# Tuning a nanobody against a polyisoprenoid-binding protein

The starting design is a nanobody that meets its target, a polyisoprenoid-binding protein from Gammaproteobacteria, with all three CDR loops and a little framework. All structures and binding changes here come from computation, with nothing measured.

Target sequence: MNKRITSLIGAALLSTSALAAPTTYSVDPSHTFAVASWSHFGFSTPTAVFAGAEGTVTYDSDKPADSKIDISVSIDTVDSFVEKLNEEFVSSDWFDAAKYPKATFVSSKVVPHGDNKFSVTGDLTIKGTTKSVTMDATLNGMGEHPMTGKQAIGFDATTVIKRSDFGIDQYVPHVGDEITLRLTTEAQAK

Starting nanobody: QVQLAESGGGLVQAGGSLRLSCAASGRTSGTLTMGWFRQAPGKERDFVAGIIVAVGETYYADSVKGRFTITRDNYKNTLYLQMDSLKPEDTAVYYCKGKVLLQGSSKYTPVWGQGTLVTVSS

Structure prediction before any mutation:
């Protein structure tokens, strides 16, 4: 019995992705948010959301470490579900939104960890103060947006900051100094 | 233009239940938050329950935790408040609020409904 089968397999043409690397995506302000939470006297975990996002994500699928993030949110979009607290947040004693209308993040280092996870280090600017922070990010997906047909990308990220580092230290430590930030974004290619 | 319309208010005995609805009409580019607020006679308008729409997380005033449930039907574009174990202290006009991104705008705008009266008798 002959046990050798020789087959010639023609090269399959793999479709090249329409996703050329690197690709720059503009954030969708309708699907890009920052959610902040903190401790109140150790009894509860109040929350506020920020929106009005602008900026870009440059994602390099061939070399993810070369990716770049430059995103802002507008402070005057804040909603804590407590109107008096919203007014206090935008006031000069807190964020001073008239003078500092945006919080911004600009990446300086992206470290891929596999499984679509990254450490993103960058400059976070709040109330005119800039601090280096590291965020834990997850790529949730990429591909053609079903509604627009444009190439799209989505991320979540989390970090913990201290609001006192940004000059927002009213009632520390009884109203918690540590702020848990949870970020989500969708962005589409130009 | 976005409009919010509440319904489902009425008179109920203590320990009873009601379900409020808030129908949203009109076009938006997005919704940041939705919530229920209430105003008792002679009192300021107070937060009851809210949802951060983008992340689906819900929040409650301490006075209603465990008794009230906020939900949203994205298909019907309707916000609900299930109110169980009602107390006379829950008597108020209940308002629906959304913070929405109007078409052509870069800023979120609060929109209020007209309110629906809930009366809880002892």
């Amino acid at each position: 019995m002959n046990k050798r089968i020789t087959s010639l397999i023609g090269a399959a043409l793999l479709s090249t992705s329409a996703l050329a690397a690197p690709t720059t995506y503009s954030v969708d302000p309708s699907h890009t948010f920052a959610v902040a939470s903190w401790s109140h006297f150790g009894f509860s975990t109040p929350t506020a959301v920020f929106a009005g996002a602008e900026g870009t994500v440059t994602y390099d699928s061939d070399k993810p470490a070369d990716s770049k993030i430059d995103i802002s949110v507008s402070i005057d979009t804040v909603d804590s579900f407590v109107e008096k607290l919203n007014e206090e947040f935008v006031s000069s004693d807190w964020f001073d939104a008239a003078k500092y209308p945006k919080a911004t993040f600009v990446s300086s280092k992206v470290v891929p960890h596999g499984d679509n996870k990254f450490s993103v280090t960058g400059d976070l600017t709040i109330k005119g103060t800039t601090k280096s922070v590291t965020m834990d990010a997850t790529l949730n997906g990429m591909g053609e947006h079903p509604m627009t047909g444009k190439q799209a990308i989505g991320f979540d990220a989390t970090t913990v900051i201290k609001r006192s580092d940004f000059g927002i230290d009213q009632y520390v430590p009884h109203v918690g100094d540590e702020i848990t930030l949870r970020l989500t974004t969708e962005a589409q290619a130009k | 233009q976005v409009q919010l319309a509440e319904s489902g208010g009425g008179l109920v005995q203590a320990g009873g239940s009601l379900r409020l609805s808030c129908a949203a009409s009109g076009r938006t580019s997005g919704t940041l938050t939705m919530g229920w607020f209430r105003q008792a006679p002679g009192k300021e308008r107070d937060f009851v329950a809210g949802i951060i729409v983008a992340v689906g997380e819900t929040y409650y005033a301490d006075s209603v935790k465990g008794r009230f449930t906020i939900t949203r039907d994205n298909y019907k574009n309707t916000l609900y408040l299930q109110m169980d174990s009602l107390k006379p202290e829950d008597t108020a006009v209940y308002y629906c609020k959304g913070k929405v991104l109007l078409q052509g705008s870069s800023k979120y705008t609060p929109v209020w409904g007209q309110g629906t009266l809930v009366t809880v008798s002892s």

Numbering runs sequentially along each chain, without an antibody scheme. Residues belong to the nanobody unless marked as the target's.

L32, I52, A54 and Y59 cover strands carrying target F33, T47 and V49, while T33, F47, I52 and Y59 gather around target F81. Salt bridges join E57 to target R182, K97 to target E83 and K107 to target D76. Each step is compared with the baseline, the best design so far.

## Step 1: I51→L + K107→I + Y108→R

What happens when one CDR2 and two CDR3 residues change together?

Prediction: Affinity falls sharply. I51 only grazes target F81, but K107 pairs with target D76, and Y108 lies against target A51 while hydrogen-bonding to the backbone of target P29. The variant cannot be placed reliably. Losing a charge pair and an aromatic ring may both matter, though their effects cannot be separated.

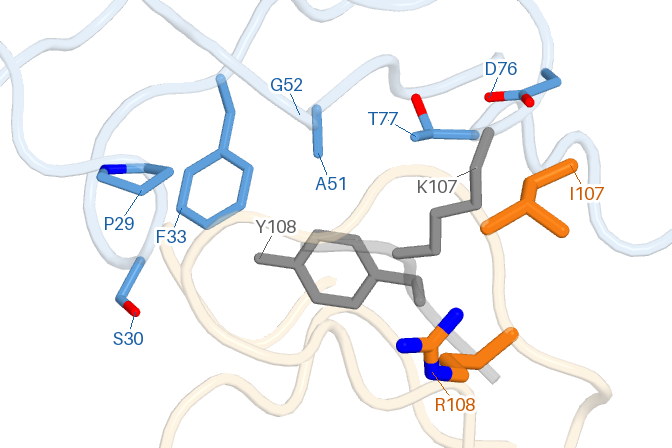
Y108→R and K107→I are overlaid on the earlier pose near target P29, A51 and D76, with old side chains gray, new ones orange and target residues blue. Here and below, any dashes link polar atoms that lie close in one sampled model; a bond that most other predictions lack is treated as absent in the text.

## Step 2: E57→M

Can methionine replace this CDR2 acid?

Prediction: Binding is reduced. The salt bridge to target R182 gives way to packing on target T47, and I52 gains contact with target V35. These nonpolar contacts apparently do not repay the lost charge pair.

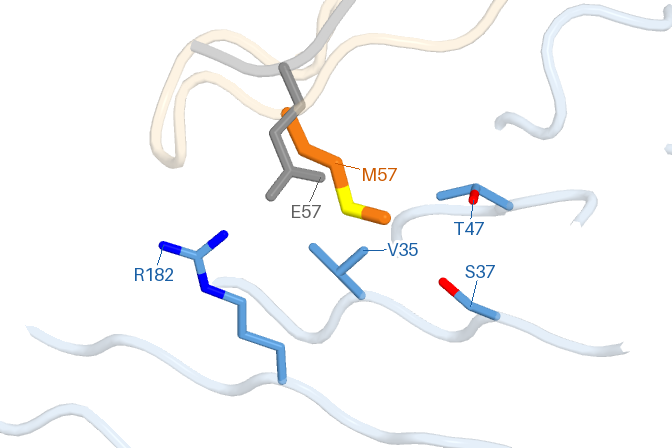
E57→M is shown with target V35, T47 and R182.

## Step 3: Y108→F

How does this CDR3 ring fare without its hydroxyl?

Prediction: The modelled interface deteriorates. Phenylalanine still rests on target A51 but loses the hydrogen bond to target P29. The likely problem is giving up an interaction without adding any packing.

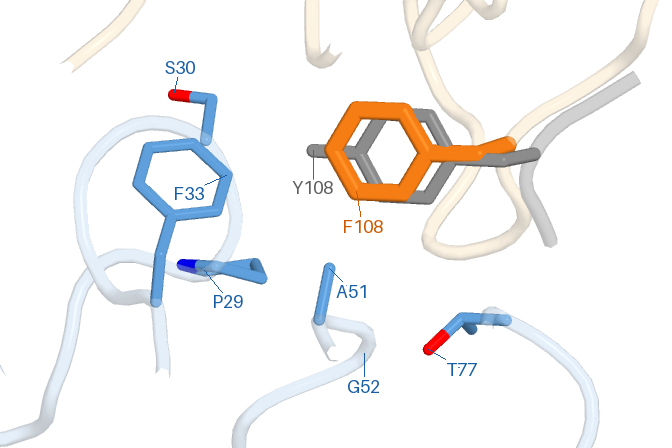
Y108→F is shown with target P29, F33 and A51.

## Step 4: K99→R

Does it matter which basic residue occupies this CDR3 position?

Prediction: Binding is essentially unchanged. Lysine hydrogen-bonds to the backbone of target T77 and V78, whereas arginine forms salt bridges with target D79 and E83. Both lean on target D79, and the trade seems even. The baseline keeps lysine.

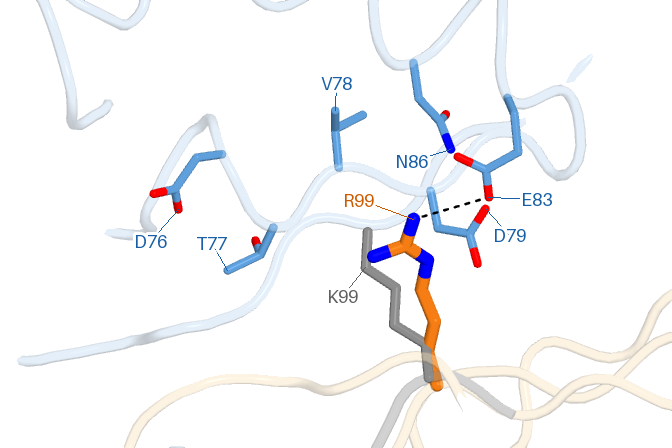
K99→R is shown with target T77, V78, D79 and E83.

## Step 5: A54→I

What does a larger side chain do here in CDR2?

Prediction: The mutation is very harmful. Alanine sits against target F33, and with isoleucine no dependable binding pose emerges. The space beside that ring is probably too tight for a branched side chain.

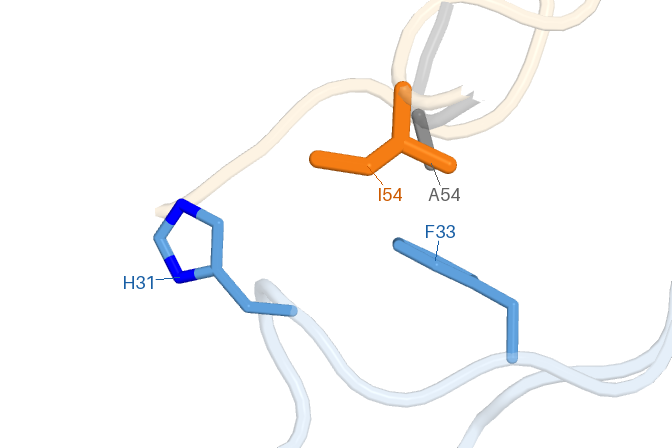
A54→I is shown with target H31 and F33.

## Step 6: Y108→I

Can an aliphatic residue stand in for this tyrosine?

Prediction: Affinity is much lower. Tyrosine's contacts with target P29 and A51 give way to an uncertain pose. Isoleucine is hydrophobic, but presumably lacks the reach and flat face that suit this site.

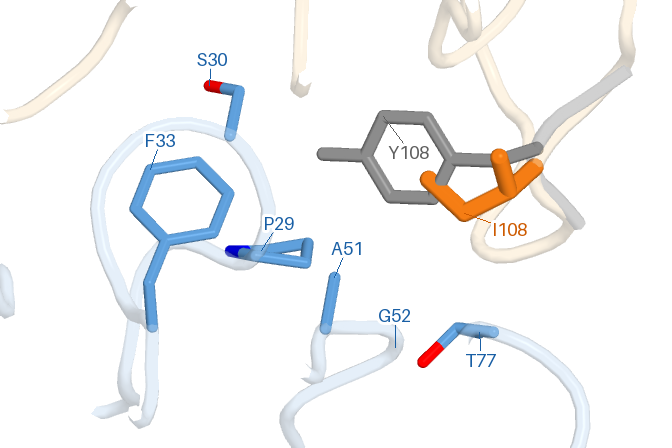
Y108→I is shown with target P29, A51 and T77.

## Step 7: G30→S + E57→D + P110→D

What follows from a polar substitution in each CDR?

Prediction: Affinity rises, and this becomes the baseline. S30 settles against target S30, which glycine only brushed. D57 preserves the salt bridge to target R182, while position 110 makes no lasting contact before or after. K97 loses its bridge to target E83, and K99 its bond to target V78. These mixed changes do not clearly explain the gain, and no single mutation can take credit.

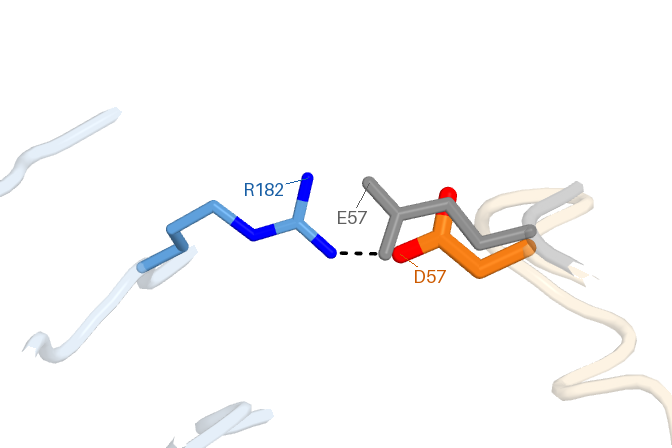
E57→D is shown with target R182.

## Step 8: Y108→W

How does a larger ring fare in CDR3?

Prediction: Binding is improved, so tryptophan is carried forward. In this baseline, tyrosine packs against target A51 and T77; tryptophan keeps both and reaches target F33. Elsewhere, S30 hydrogen-bonds to the backbone of target S30, F37 meets target F81, and E44 pairs with target K84. The broader aromatic face plausibly fills the site better, supplying packing that phenylalanine did not.

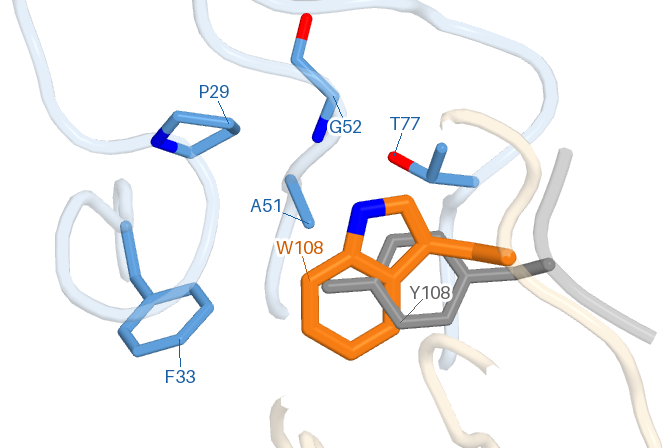
Y108→W is shown with target F33, A51 and T77.

## Step 9: I51→V

What if this CDR2 side chain is shortened?

Prediction: The mutation is harmless but brings no real gain, so isoleucine stays. Either residue only skims target F81. The bridge from E44 to target K84 disappears, suggesting that it contributes little.

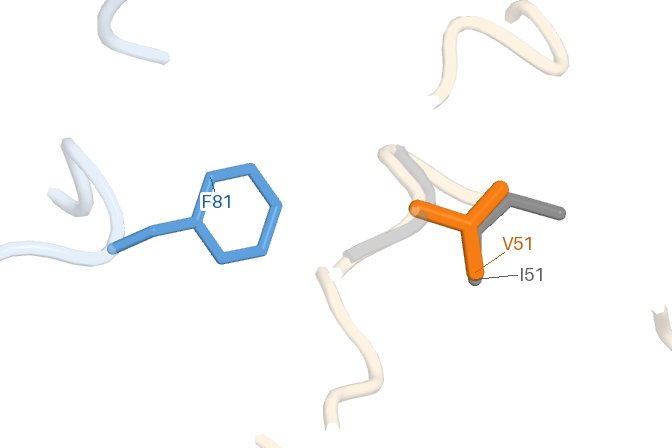
I51→V is shown with target F81.

## Step 10: S30→D + V55→L + Y59→F + L101→N

How do these mutations across the CDRs combine?

Prediction: Affinity is lower. D30 loses serine's hydrogen bond to target S30, and F59 loses tyrosine's to target T47, though both keep their packing. L55 adds only glancing contacts near target R182, N101 drifts from target S30, and F37 leaves target F81. The missing hydrogen bonds are plausible causes, but neither is tested alone.

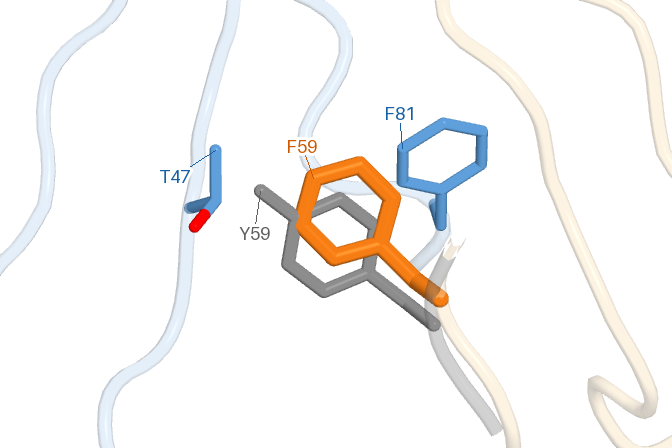
Y59→F is shown with target T47 and F81.

## Step 11: T33→W

What does tryptophan do at this CDR1 position?

Prediction: Binding is greatly reduced. Threonine hydrogen-bonds to target D79 and nestles against it and target F81. With tryptophan, the nanobody finds no convincing position, probably because the ring crowds a snug, partly polar spot.

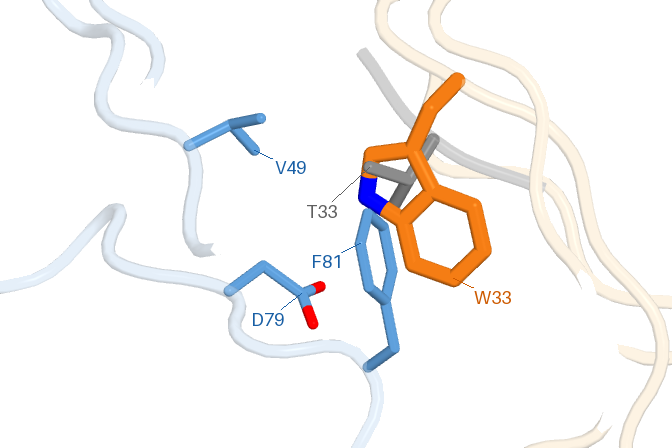
T33→W is shown with target V49, D79 and F81.

## Step 12: D57→Y

Can an aromatic residue take over from this aspartate?

Prediction: The modelled interface deteriorates markedly. The salt bridge to target R182 dwindles to a faint touch, and K97 loses a bridge to target D79. Together with the methionine result, this suggests that position 57 needs a negative charge.

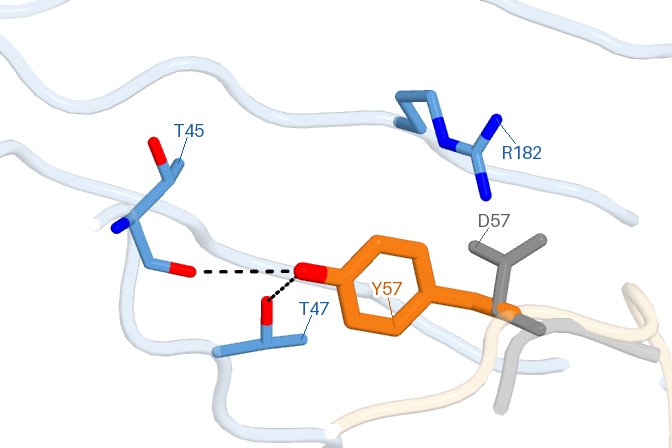
D57→Y is shown with target T45, T47 and R182.

## Step 13: T33→D + I51→M + I52→F + K99→R

What happens when these positions change at once?

Prediction: Affinity falls steeply. The baseline has T33 and K99 against target D79, I52 on target V49 and F81, and I51 just reaching target F81. The variant's pose is unresolved. D33 could repel target D79 and F52 could crowd its neighbours, but neither is isolated. K99→R alone was neutral in an earlier baseline.

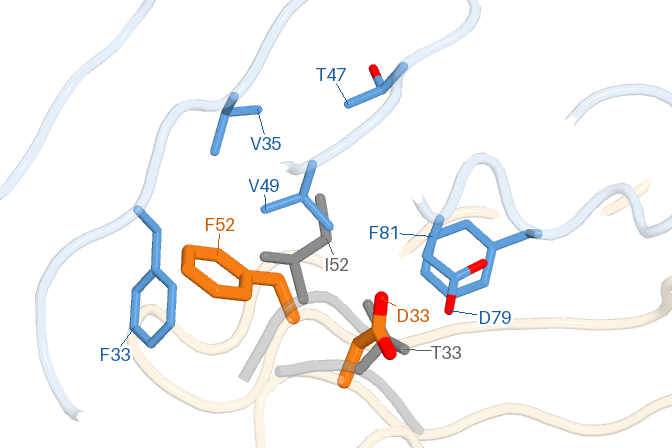
I52→F and T33→D are overlaid on the earlier pose near target V49, D79 and F81.

## Step 14: L32→A

What does trimming this CDR1 leucine do?

Prediction: The mutation is helpful and joins the baseline. Alanine keeps contact with target F33 but gives up target V49 and A51, while I52 gains target V35. Less bulk may let the loops settle more comfortably, although the contacts alone do not explain the gain.

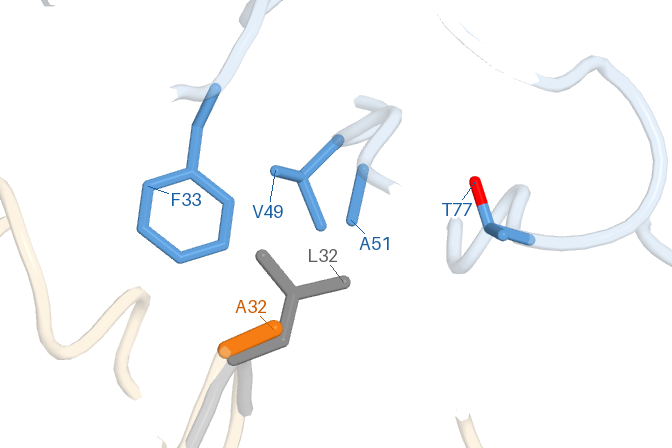
L32→A is shown with target F33, V49 and A51.

## Step 15: I52→E

How does an acid fare at this CDR2 position?

Prediction: Affinity is far lower. Isoleucine lies among target V35, V49 and F81, and glutamate leaves no trustworthy pose. Burying a charge among these nonpolar side chains is probably costly.

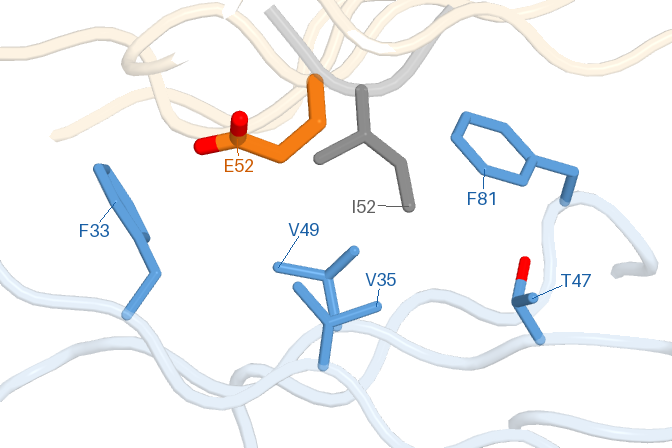
I52→E is shown with target V35, V49 and F81.

## Step 16: T28→I + S29→L + T58→I + T109→I

What if these hydroxyl-bearing CDR residues become aliphatic?

Prediction: The modelled interface improves, and all four mutations are kept. L29 presses against target S30, which serine only grazed. Positions 28, 58 and 109 remain without stable target contacts. L101 also packs against target S30, and K99 regains a hydrogen bond to the backbone of target T77. A closer fit around target S30 may help, but individual contributions are unknown.

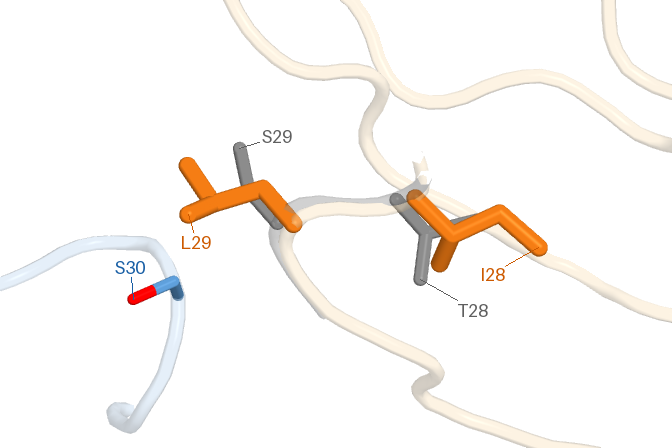
S29→L and T28→I are shown with target S30.

## What this target wants

The best design combines steps 7, 8, 14 and 16. Its interface is modelled with confidence, and its predicted affinity is far higher than the starting design's.

Final nanobody: QVQLAESGGGLVQAGGSLRLSCAASGRILSTATMGWFRQAPGKERDFVAGIIVAVGDIYYADSVKGRFTITRDNYKNTLYLQMDSLKPEDTAVYYCKGKVLLQGSSKWIDVWGQGTLVTVSS

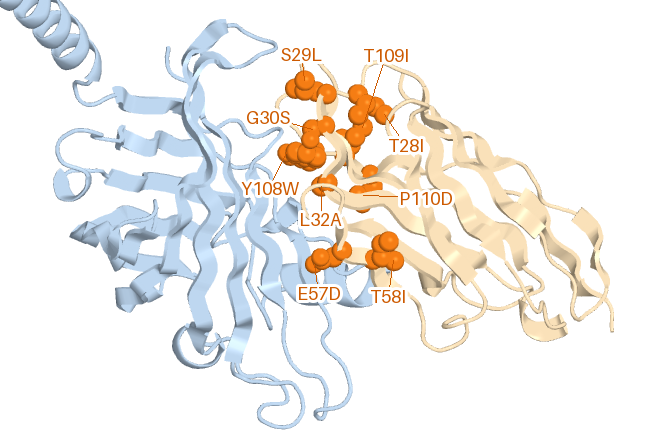
The final complex shows the target in pale blue, the nanobody in pale orange and side chains differing from the start as orange spheres.

The predictions favor a close-fitting hydrophobic centre. I52 covers target V35, T47, V49 and F81, with F37, F47 and Y59 also surrounding target F81. Around target F33, they favor a broad ring at 108, with tryptophan the best tried, and small alanines at 32 and 54.

Among the polar contacts, they favor an acid at 57 facing target R182 and a compact threonine at 33 bonded to target D79. Either lysine or arginine serves at 99. The hydroxyls of S30 and Y59 and the packing of L29 also look useful, though that evidence comes from combined mutations.

They disfavor bulk at 33 or 54, a buried acid at 52, a neutral residue at 57 and a less extensive side chain at 108.